Researcher: The target is FliT, the flagella biosynthesis chaperone for FliD, from Shewanella.

Target sequence: MSELDSINQLIINLFSEIESIPAENEKSDNLVSNLHELFQKRQLFIEKIINNELSVDEKALREQIDLTNQFSNRAQAISQNRKDLLSIGKSNKRKIQVYKTIDSDR

Starting nanobody, numbered straight along the chain: QVQLQESGGGLVQAGGSLRLSCAASGRTFSIISMGWFRQAPGKEREFVATIYLRVGITYYTDSVKGRFTISRDNAKNTVYLQMNSLKPDDTAVYYCAAALRFRPPSDNPDEYDYWGQGTQVTVSS

In silico complex, binder last:
């Protein structure tokens, strides 16, 4: 449980760092990659707990499953924000190219 | 690997009850969680309930809490969905799903590895 608490705190800190910078920042992709690694580590730890039925603290495990849902939702919000920013960038790029074409006739 | 077969669907009047079953076969010792999803015509498939088989912990979508109960019989490799106080809005095809890895209890169908073929539940007013 204490190792799992440490992983959870690292994930929370990493979420905050990702949310504090623009999605197009080069640092953002590395932070998301680190988050994925922590999710995998956490998943393996929880699977070990689930598979050991004799030592399962049901209340503690339910709290971890609830927290997993919260992490999943928070990650989904980050993914949607990154996707939305790409769509805006694509629209703006096409606008720029249209105006550039007109200028080049001159 | 794993095959899932739903049964128990049918036509029932509002306020009535149905019990769905999902029998798993194959490499069933690998399953960590099983759940129920439903899909009404023209709508996306939505989460209904999940159970973590080894520990018995359950989760439900809000609209079915207090009315539906998911349970397991690990000796039979079967999960059940007891549906009470049925409403016309519960009308859907109900799918059983199984995950071989730990997953959030939430609503992403892509996190489930195996699916049944579905069983129709129709609730008439």
């Amino acid at each position: 449980m204490s190792e799992l608490d440490s992983i959870n705190q690292l994930i929370i800190n990493l979420f905050s760092e990702i949310e504090s910078i623009p999605a197009e920042n080069e640092k953002s992709d590395n932070l998301v990659s680190n988050l994925h690694e922590l999710f995998q580590k956490r998943q393996l730890f929880i699977e070990k707990i689930i598979n050991n039925e004799l030592s399962v603290d049901e209340k503690a495990l339910r709290e971890q499953i609830d927290l997993t849902n919260q992490f999943s939702n928070r990650a989904q919000a980050i993914s949607q924000n990154r996707k939305d920013l790409l769509s805006i960038g694509k629209s703006n790029k096409r606008k720029i190219q249209v105006y550039k074409t007109i200028d080049s006739d001159r | 690997q794993v095959q899932l077969q739903e049964s128990g669907g049918g036509l029932v009047q509002a306020g009535g009850s149905l019990r769905l079953s999902c029998a798993a076969s194959g490499r069933t010792f690998s399953i960590i969680s099983m759940g129920w999803f439903r899909q009404a015509p023209g709508k996306e498939r939505e989460f209904v309930a999940t159970i973590y088989l080894r520990v018995g912990i359950t989760y439900y979508t809000d609209s079915v809490k207090g009315r539906f109960t998911i349970s397991r019989d690990n000796a039979k490799n079967t999960v059940y969905l007891q549906m009470n106080s049925l409403k016309p809005d519960d009308t859907a095809v109900y799918y059983c799903a199984a995950a071989l890895r730990f997953r959030p209890p939430s609503d992403n169908p892509d996190e489930y590895d195996y699916w049944g073929q579905g069983t129709q539940v129709t609730v008439s007013s």

Modeller: Nothing discussed here has been made or tested in a laboratory; the structures and the effects on binding are all computed predictions.

Researcher: The first variant has two mutations: leucine in place of Val55 in CDR2, and serine in place of Phe102 in CDR3. Val55 sits against the target's Val56 and Leu61. Phe102 lies among the target's Ile46, Glu47, Ile50, Ile65 and Thr68, and its backbone hydrogen-bonds to Gln43 and Glu47. Is any binding benefit predicted?

Modeller: None. The pair is a large predicted liability, so the starting design stays the current lead. The model can't place either new residue reliably. Serine is small and polar, so it probably can't fill the greasy space phenylalanine occupied, but the two mutations came together and their shares can't be separated.

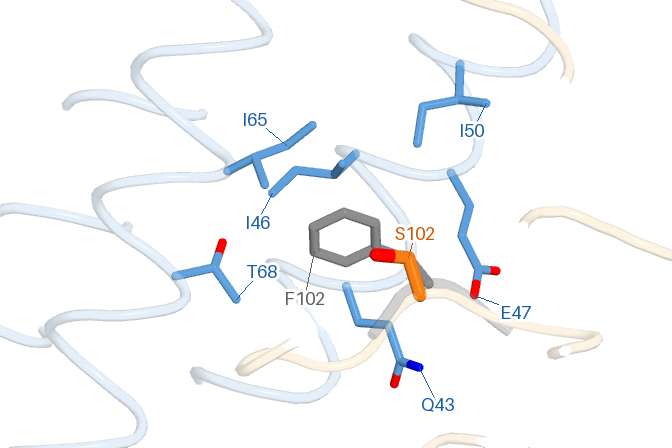
Serine in place of the binder's Phe102, laid onto the earlier design's pose near target residues Ile46, Glu47, Ile50 and Ile65, with the old side chain gray, the new one orange and the target's residues blue. These views use one predicted model apiece and draw its polar contacts as dashes; the text goes by what most predictions agree on, which may be fewer bonds.

Researcher: Take isoleucine in place of Phe102, alone. The phenylalanine contacts are the ones just described. Can I order it without worrying about losing binding?

Modeller: No, binding likely drops, and by a lot. The position of Ile102 can't be modelled with confidence. Isoleucine is greasy but smaller and not aromatic, so greasiness alone is probably not enough here. The lead is unchanged.

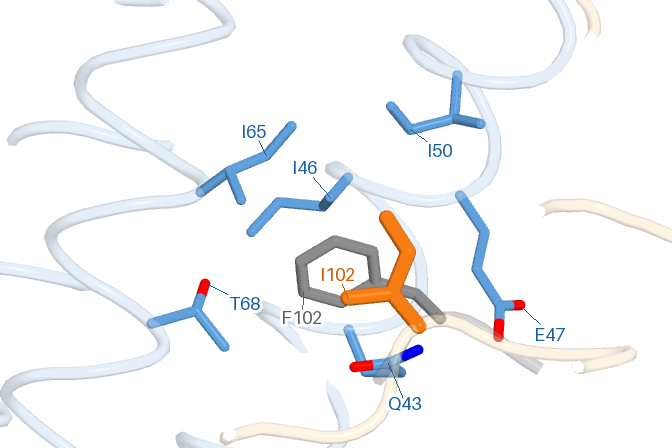
Isoleucine in place of the binder's Phe102, near target residues Ile46, Glu47, Ile50, Ile65 and Thr68.

Researcher: Now isoleucine in place of Tyr59 in CDR2, together with tryptophan in place of Phe102. Tyr59's side chain hydrogen-bonds to the backbone of the target's Arg62 and to Asp66, and it also rests against Ile65 and Asp66. What happens to binding in this variant?

Modeller: It likely goes down. Trp102 keeps all of phenylalanine's contacts, backbone hydrogen bonds included. Ile59 touches Arg62 and Ile65 but has no polar group in its side chain to replace the lost hydrogen bonds. Nearby, Val55 loses Val56 and Leu61, while Tyr52 trades Ile65 for Ile50. Which mutation costs more isn't clear from this pair.

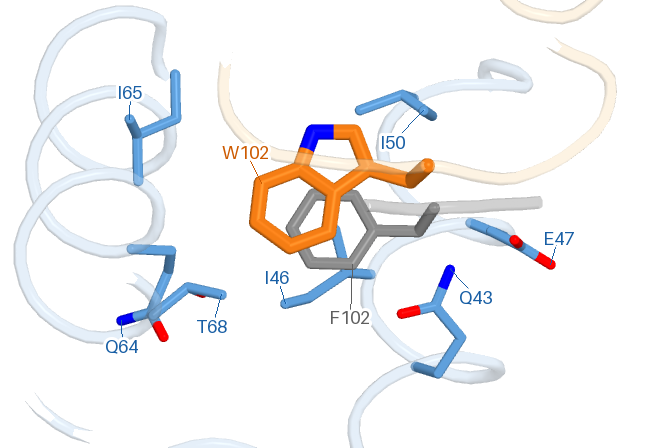
Tryptophan in place of the binder's Phe102, near target residues Gln43, Ile46, Glu47, Ile50 and Ile65.

Researcher: Then separate them: tryptophan in place of Phe102 only, with Tyr59 left in place. In what direction, if any, would that move binding to the target?

Modeller: Downward, by prediction, so tryptophan is unfavorable even on its own. It retains phenylalanine's contacts and adds Gln43, yet the binder shifts in its modelled pose. Val55 loses Leu61, Ile57 loses Ile65 and Tyr59 loses its hydrogen bond to Asp66. The likely reason is size: the bulkier ring system seems to be accommodated at its neighbors' expense.

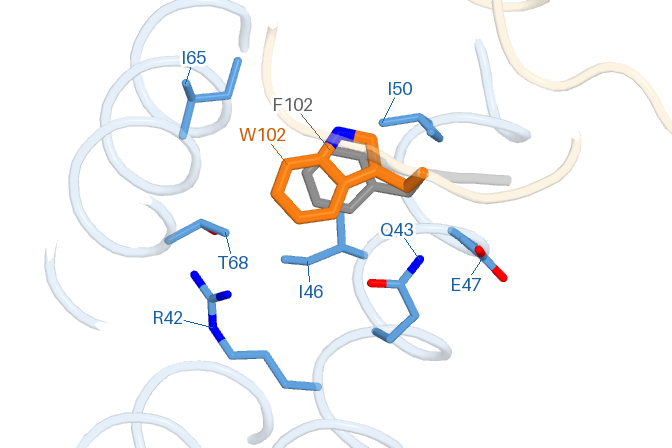
Tryptophan alone in place of the binder's Phe102, near target residues Gln43, Ile46, Glu47, Ile50 and Thr68.

Researcher: Next, aspartate in place of Tyr52 in CDR2. The tyrosine lies against the target's Ile65. If this mutation were the only difference from the current lead, would binding remain the same?

Modeller: No, it would decrease, with a large predicted loss. The model finds no dependable placement for Asp52. A small, charged side chain is a poor partner for isoleucine, which probably explains much of the result.

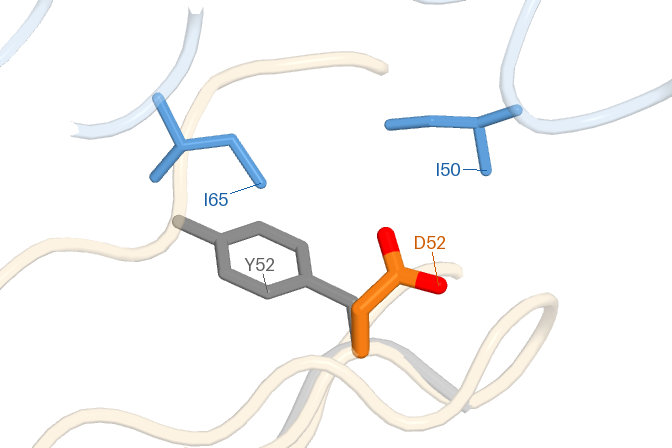
Aspartate in place of the binder's Tyr52, laid onto the earlier design's pose near target residues Ile50 and Ile65.

Researcher: Consider proline in place of Ser106 in CDR3. The serine only grazes the target's Asn69. Judge this variant: does binding to the target drop?

Modeller: Yes, it is predicted to drop. Pro106 makes no lasting contact. Elsewhere, Tyr52 gains Ile50, but Val55 loses Val56 and Pro105 loses Ile65. Since the serine did so little directly, the cost may come through those neighbors; the contacts don't settle it.

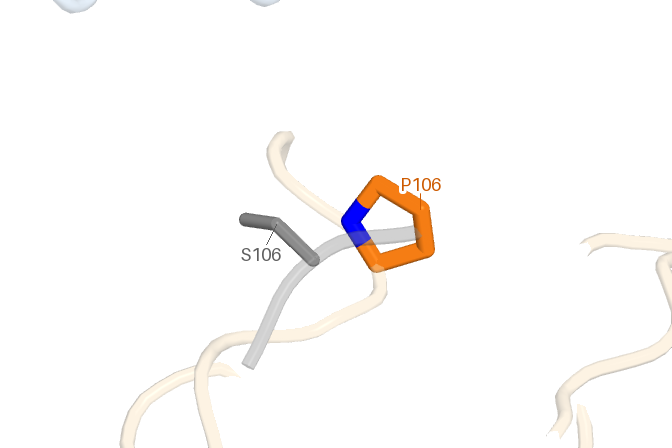
Proline in place of the binder's Ser106, with the old binder laid onto the new pose and no target residue close enough to be drawn.

Researcher: What about asparagine in place of Arg101 in CDR3? The arginine forms a salt bridge with the target's Glu47. Any binding benefit expected?

Modeller: None. It's a large predicted liability. Asn101 merely brushes Glu47, and Pro105 loses its contact with Ile65. Asparagine is polar but uncharged, so it can't replace the salt bridge, and that is the probable reason.

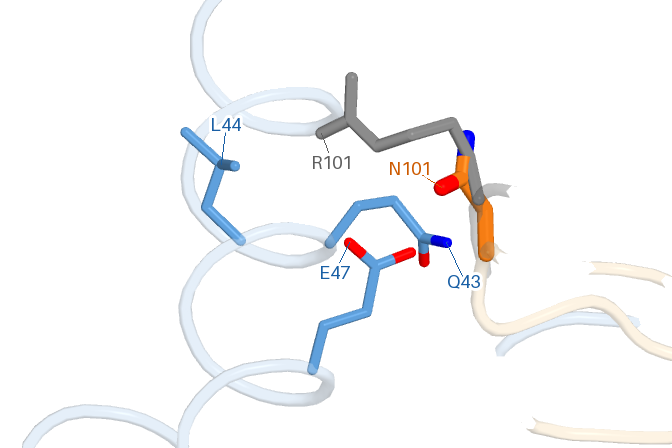
Asparagine in place of the binder's Arg101, near target residues Gln43, Leu44 and Glu47.

Researcher: Another double variant: lysine in place of Arg54 in CDR2, and leucine in place of Pro109 in CDR3. Arg54 touches the target's Asn51 and hydrogen-bonds to it; Pro109 has no steady contact with the target. Can I order this pair without worrying about losing binding?

Modeller: Yes, binding should improve, according to the predictions, and this variant becomes the current lead. Lys54 stays against Asn51, and its backbone now hydrogen-bonds to Asn52. Leu109 still touches nothing steadily. Tyr52 reaches Ile50 as well as Ile65, and Pro105's backbone gains a hydrogen bond to Asn69, while Val55 loses Val56 and Ile57 loses Ile65. Lysine preserves the positive charge, but the gain can't be assigned to either mutation.

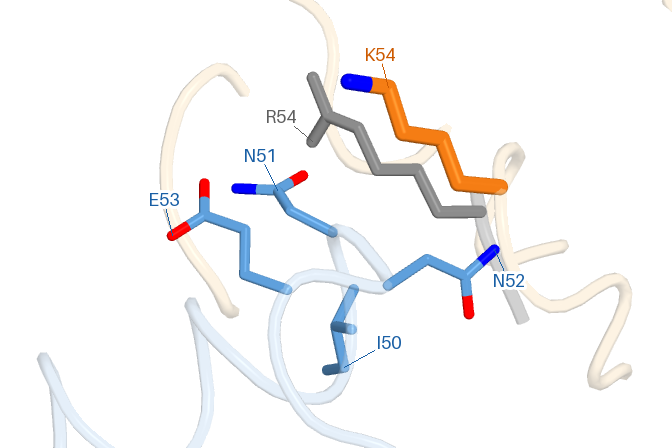
Lysine in place of the binder's Arg54, near target residues Ile50, Asn51, Asn52 and Glu53.

Researcher: On this new lead, try isoleucine in place of Phe102 again. The phenylalanine now also touches Gln43, besides its earlier contacts and its backbone hydrogen bonds to Gln43 and Glu47. What happens to binding?

Modeller: It likely goes down, again by a large margin. This time the residue can be placed: Ile102 touches only Gln43, Ile46 and Ile50, and its backbone keeps the hydrogen bond to Gln43 but not the one to Glu47. Val55 also loses Ile50, and Pro105 loses its hydrogen bond to Asn69. The smaller, non-aromatic side chain probably covers too little of the surface.

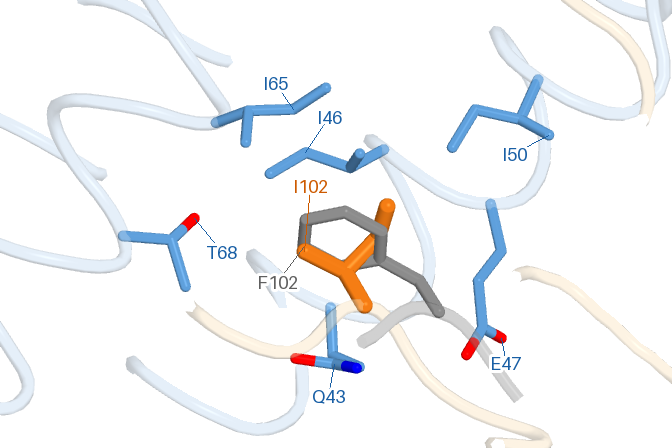
Isoleucine in place of the binder's Phe102 in the newer lead, near target residues Gln43, Ile46, Glu47, Ile50 and Ile65.

Researcher: Combine tryptophan in place of Tyr52 with histidine in place of Arg101. Tyr52 rests on the target's Ile50 and Ile65; Arg101 lies against Glu47 and forms a salt bridge with it. In what direction would this move binding?

Modeller: Downward, and the predicted fall is large. Trp52 keeps both isoleucines. His101 leaves Glu47 and turns to the target's Ile102 and Asp103, hydrogen-bonding to the latter. Losing the salt bridge is the likelier cause, given that asparagine at 101 also did badly, but this pair doesn't prove it.

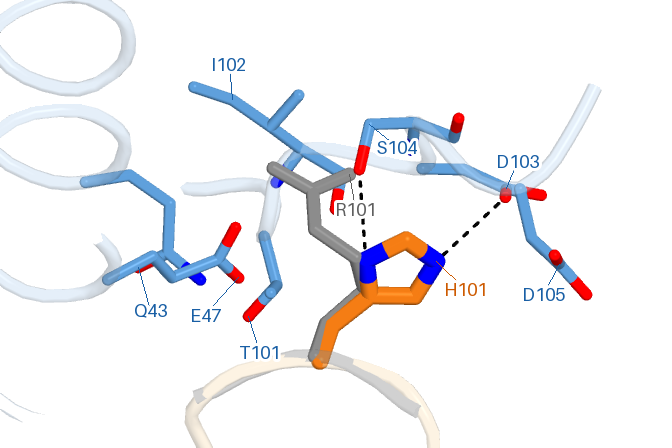
Histidine in place of the binder's Arg101, near target residues Glu47, Ile102 and Asp103.

Researcher: Valine in place of Ile57 in CDR2 is next. The isoleucine touches the target's Glu58, Leu61 and Arg62. If that were the only difference from the current lead, would binding remain the same?

Modeller: Yes, it would remain about the same, as modelled. Val57 keeps Glu58 and Arg62 and gives up Leu61. Valine is slightly smaller but just as greasy, which may be why the change is tolerated. With no predicted gain, the lead stays as it was.

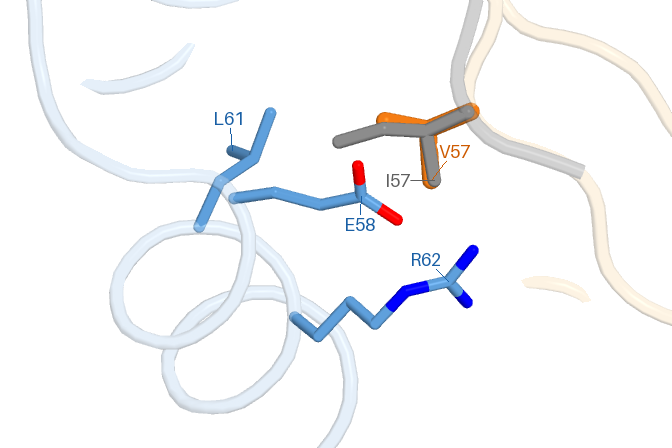
Valine in place of the binder's Ile57, near target residues Glu58, Leu61 and Arg62.

Researcher: Two tyrosines change together here: tryptophan in place of Tyr52 and arginine in place of Tyr59. Tyr52 sits on Ile50 and Ile65. Tyr59 touches Ile65, and its side chain hydrogen-bonds to Asp66 and to the backbone of Arg62. Judge the variant: does binding to the target drop?

Modeller: Yes, it is predicted to drop a long way. Neither new side chain gets a trustworthy position. Arg59 would put a positive charge close to the target's own Arg62, a plausible source of trouble, though Trp52 may contribute.

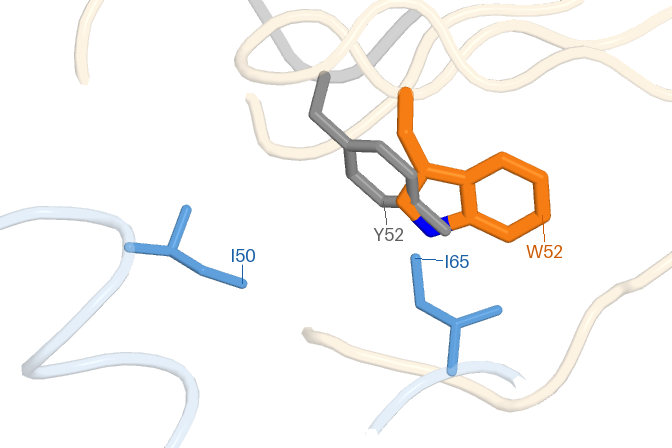
Tryptophan in place of the binder's Tyr52, near target residues Ile50 and Ile65.

Researcher: Keep tryptophan in place of Tyr52, but pair it with lysine in place of Arg101. The starting contacts are the two isoleucines for Tyr52 and the Glu47 salt bridge for Arg101. Any binding benefit?

Modeller: None. It's another large predicted liability. Trp52 holds both isoleucines, but Lys101 only skims Gln43 and Glu47, with no salt bridge modelled. Ile32 loses Glu47, and Tyr59 loses its hydrogen bond to Arg62's backbone. Lysine has the right charge but a different shape, so charge alone may not be enough at 101; tryptophan's share remains unknown.

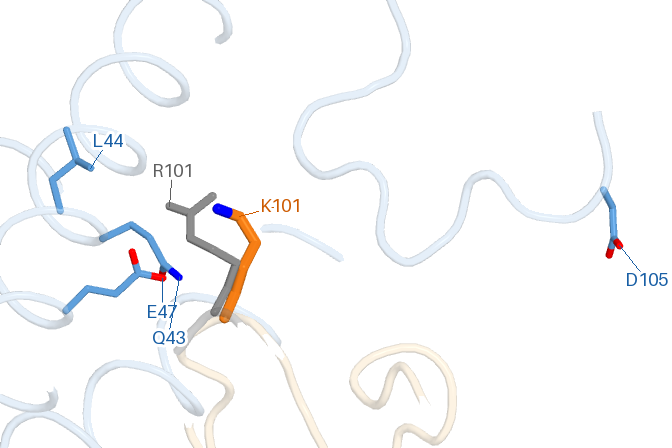
Lysine in place of the binder's Arg101, near target residues Gln43, Leu44 and Glu47.

Researcher: Turn to threonine in place of Lys54 plus leucine in place of Val55. Lys54 touches Asn51, with a backbone hydrogen bond to Asn52, and Val55 sits on Ile50. Can I order these without worrying about losing binding?

Modeller: No, binding likely drops sharply. Thr54 just grazes Ile50, and Leu55 moves to Glu58 and Leu61. The pose shifts: Tyr52 loses Ile50, Phe102 loses Gln43 and Pro105 loses its hydrogen bond to Asn69, while Ile57 regains Ile65. Threonine is shorter and uncharged, leucine bulkier than valine; either could be responsible.

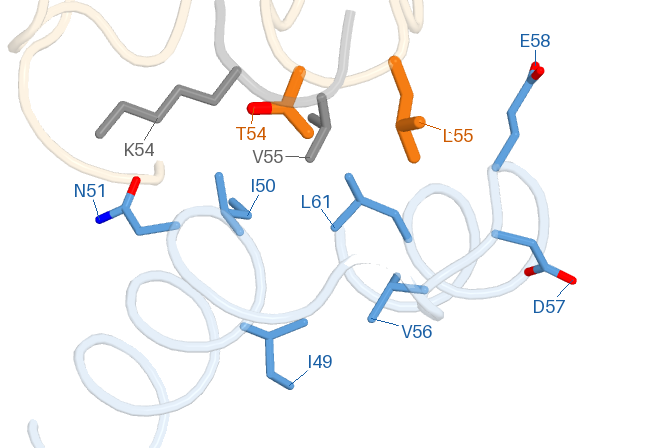
Threonine in place of the binder's Lys54 and leucine in place of Val55, near target residues Ile50, Asn51, Glu58 and Leu61.

Researcher: Now leucine in place of Phe102 with lysine in place of Pro105. Phe102 has its full set of contacts, and Pro105's backbone hydrogen-bonds to Asn69. What happens to binding?

Modeller: It likely goes down, by a large amount. Leu102 keeps both backbone hydrogen bonds and touches Gln43, Ile46 and Glu47, but loses Ile50, Ile65 and Thr68. Lys105 hydrogen-bonds to Asn73 instead of Asn69. Pro104 swaps Asn69 for Ser72 and Tyr99, and Tyr59 loses its hydrogen bond to Arg62. Leucine's smaller, non-aromatic side chain fits the pattern at 102, though lysine's part is unresolved.

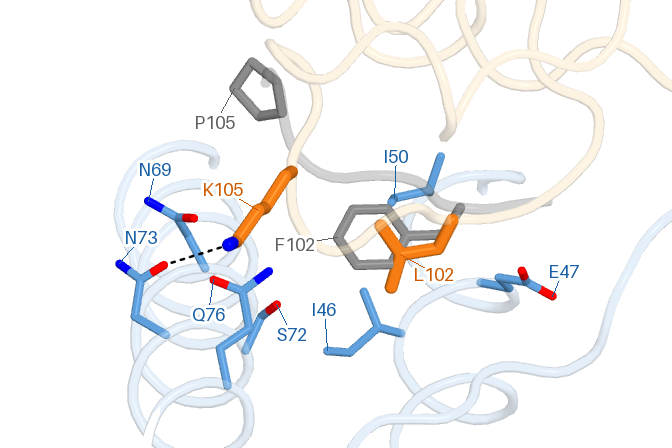
Leucine in place of the binder's Phe102 and lysine in place of Pro105, near target residues Ile46, Glu47, Ile50, Asn69 and Asn73.

Researcher: Isoleucine in place of Pro104 in CDR3, alone. The proline touches the target's Thr68 and Asn69. In what direction, if any, would binding move?

Modeller: No clear direction; it is predicted to stay about where it is. Ile104 touches the same two residues, although neighboring Pro105 loses its hydrogen bond to Asn69. One nonpolar side chain replaces another, which probably explains the small effect. The lead isn't replaced.

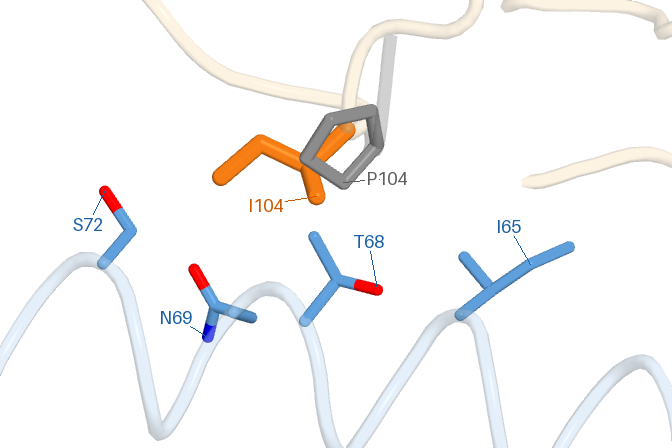
Isoleucine in place of the binder's Pro104, near target residues Thr68 and Asn69.

Researcher: Valine in place of Arg103 in CDR3. The arginine makes only glancing contact with the target's Gln43, Asp103 and Ser104. If this were the only difference from the current lead, would binding remain the same?

Modeller: No, it would increase, by prediction, and this variant becomes the current lead. Val103 has no steady contact with the target, and no other contact changes notably. The contacts therefore don't explain the gain; they show only that the arginine's light touches were dispensable.

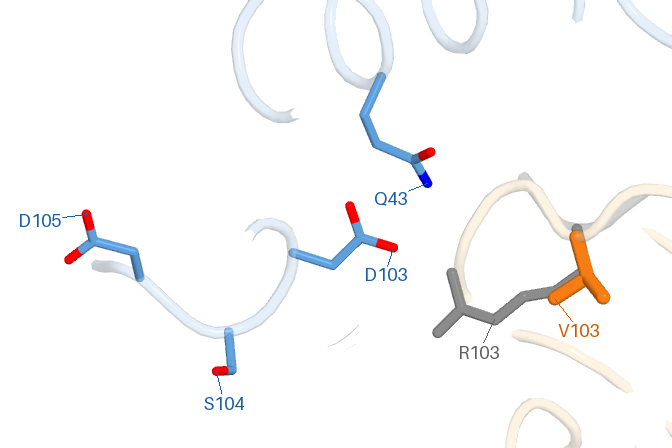
Valine in place of the binder's Arg103, near target residues Gln43, Asp103 and Ser104.

Researcher: On that lead, alanine in place of Val55 and glutamate in place of Pro104. Val55 rests on Ile50; Pro104 touches Thr68 and Asn69. Judge the variant: does binding drop?

Modeller: Yes, the prediction is a drop. Ala55 only grazes Ile50 and Leu61, as expected from a smaller side chain. Glu104 keeps Thr68 and Asn69 and adds a hydrogen bond to Ser72. That extra bond doesn't rescue the pair, but the cost can't be pinned on one mutation.

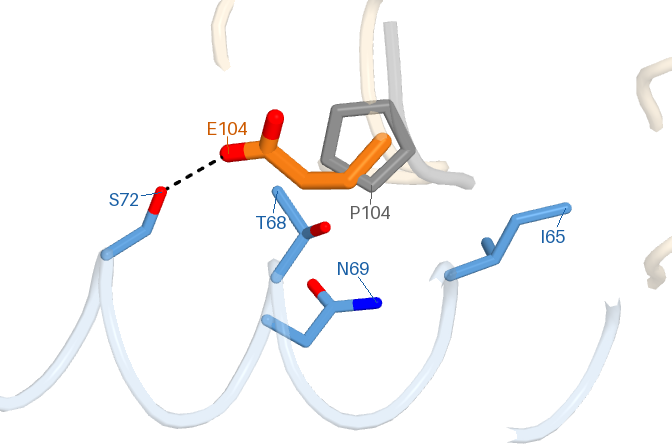
Glutamate in place of the binder's Pro104, near target residues Thr68, Asn69 and Ser72.

Researcher: And arginine in place of Tyr52, which lies on Ile50 and Ile65? Any binding benefit?

Modeller: None. It's a large predicted liability, with no reliable placement for Arg52. Arginine is long enough to reach, but its charge suits two isoleucines poorly, the same likely problem as with aspartate. The lead stands.

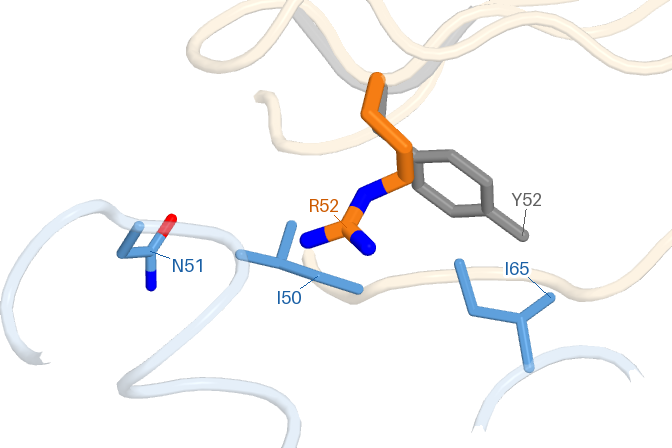
Arginine in place of the binder's Tyr52, laid onto the earlier design's pose near target residues Ile50, Asn51 and Ile65.

Researcher: Which design finishes as the best?

Modeller: The one carrying lysine at 54, leucine at 109 and valine at 103. It is predicted to bind better than the starting design, and its interface is modelled with confidence.

Final design: QVQLQESGGGLVQAGGSLRLSCAASGRTFSIISMGWFRQAPGKEREFVATIYLKVGITYYTDSVKGRFTISRDNAKNTVYLQMNSLKPDDTAVYYCAAALRFVPPSDNLDEYDYWGQGTQVTVSS

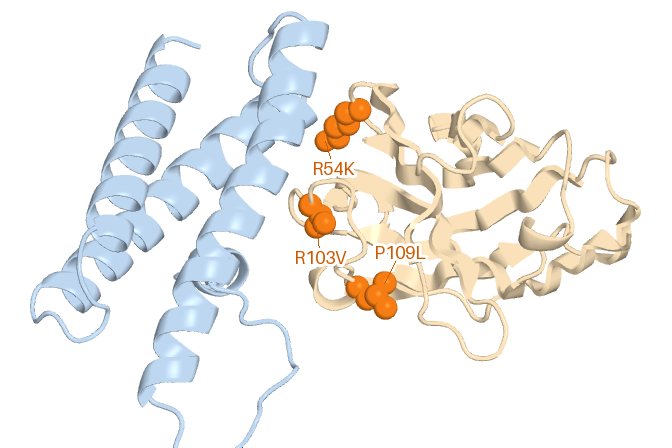
The whole final complex, with the target pale blue, the binder pale orange and the side chains that differ from the start shown as orange spheres.

Researcher: So what does this target want from a binder?

Modeller: The predictions favor an aromatic, greasy center with well-placed polar contacts around it. At 102, keep phenylalanine against Ile46, Ile50 and Ile65: isoleucine and tryptophan each fail alone, and serine and leucine fail in pairs. At 52, keep tyrosine on Ile50 and Ile65, and avoid charge, since aspartate and arginine both fail alone. Tryptophan there was never tried by itself.

At 101, the predictions favor arginine for its salt bridge with Glu47. Asparagine fails alone; histidine and lysine fail only alongside Trp52, so their verdict is less certain. Tyrosine at 59 offers hydrogen bonds to Asp66 and Arg62's backbone, and its replacements also fared badly only in pairs.

The edges are more forgiving. Position 57 accepts isoleucine or valine, and 104 accepts proline or isoleucine. Valine at 55 looks sensible, but leucine and alanine were tested only in company. Lysine at 54 arrived with Leu109, so its own value is unproven. Valine at 103 is favored without a clear contact-based reason, and proline at 106 is best avoided.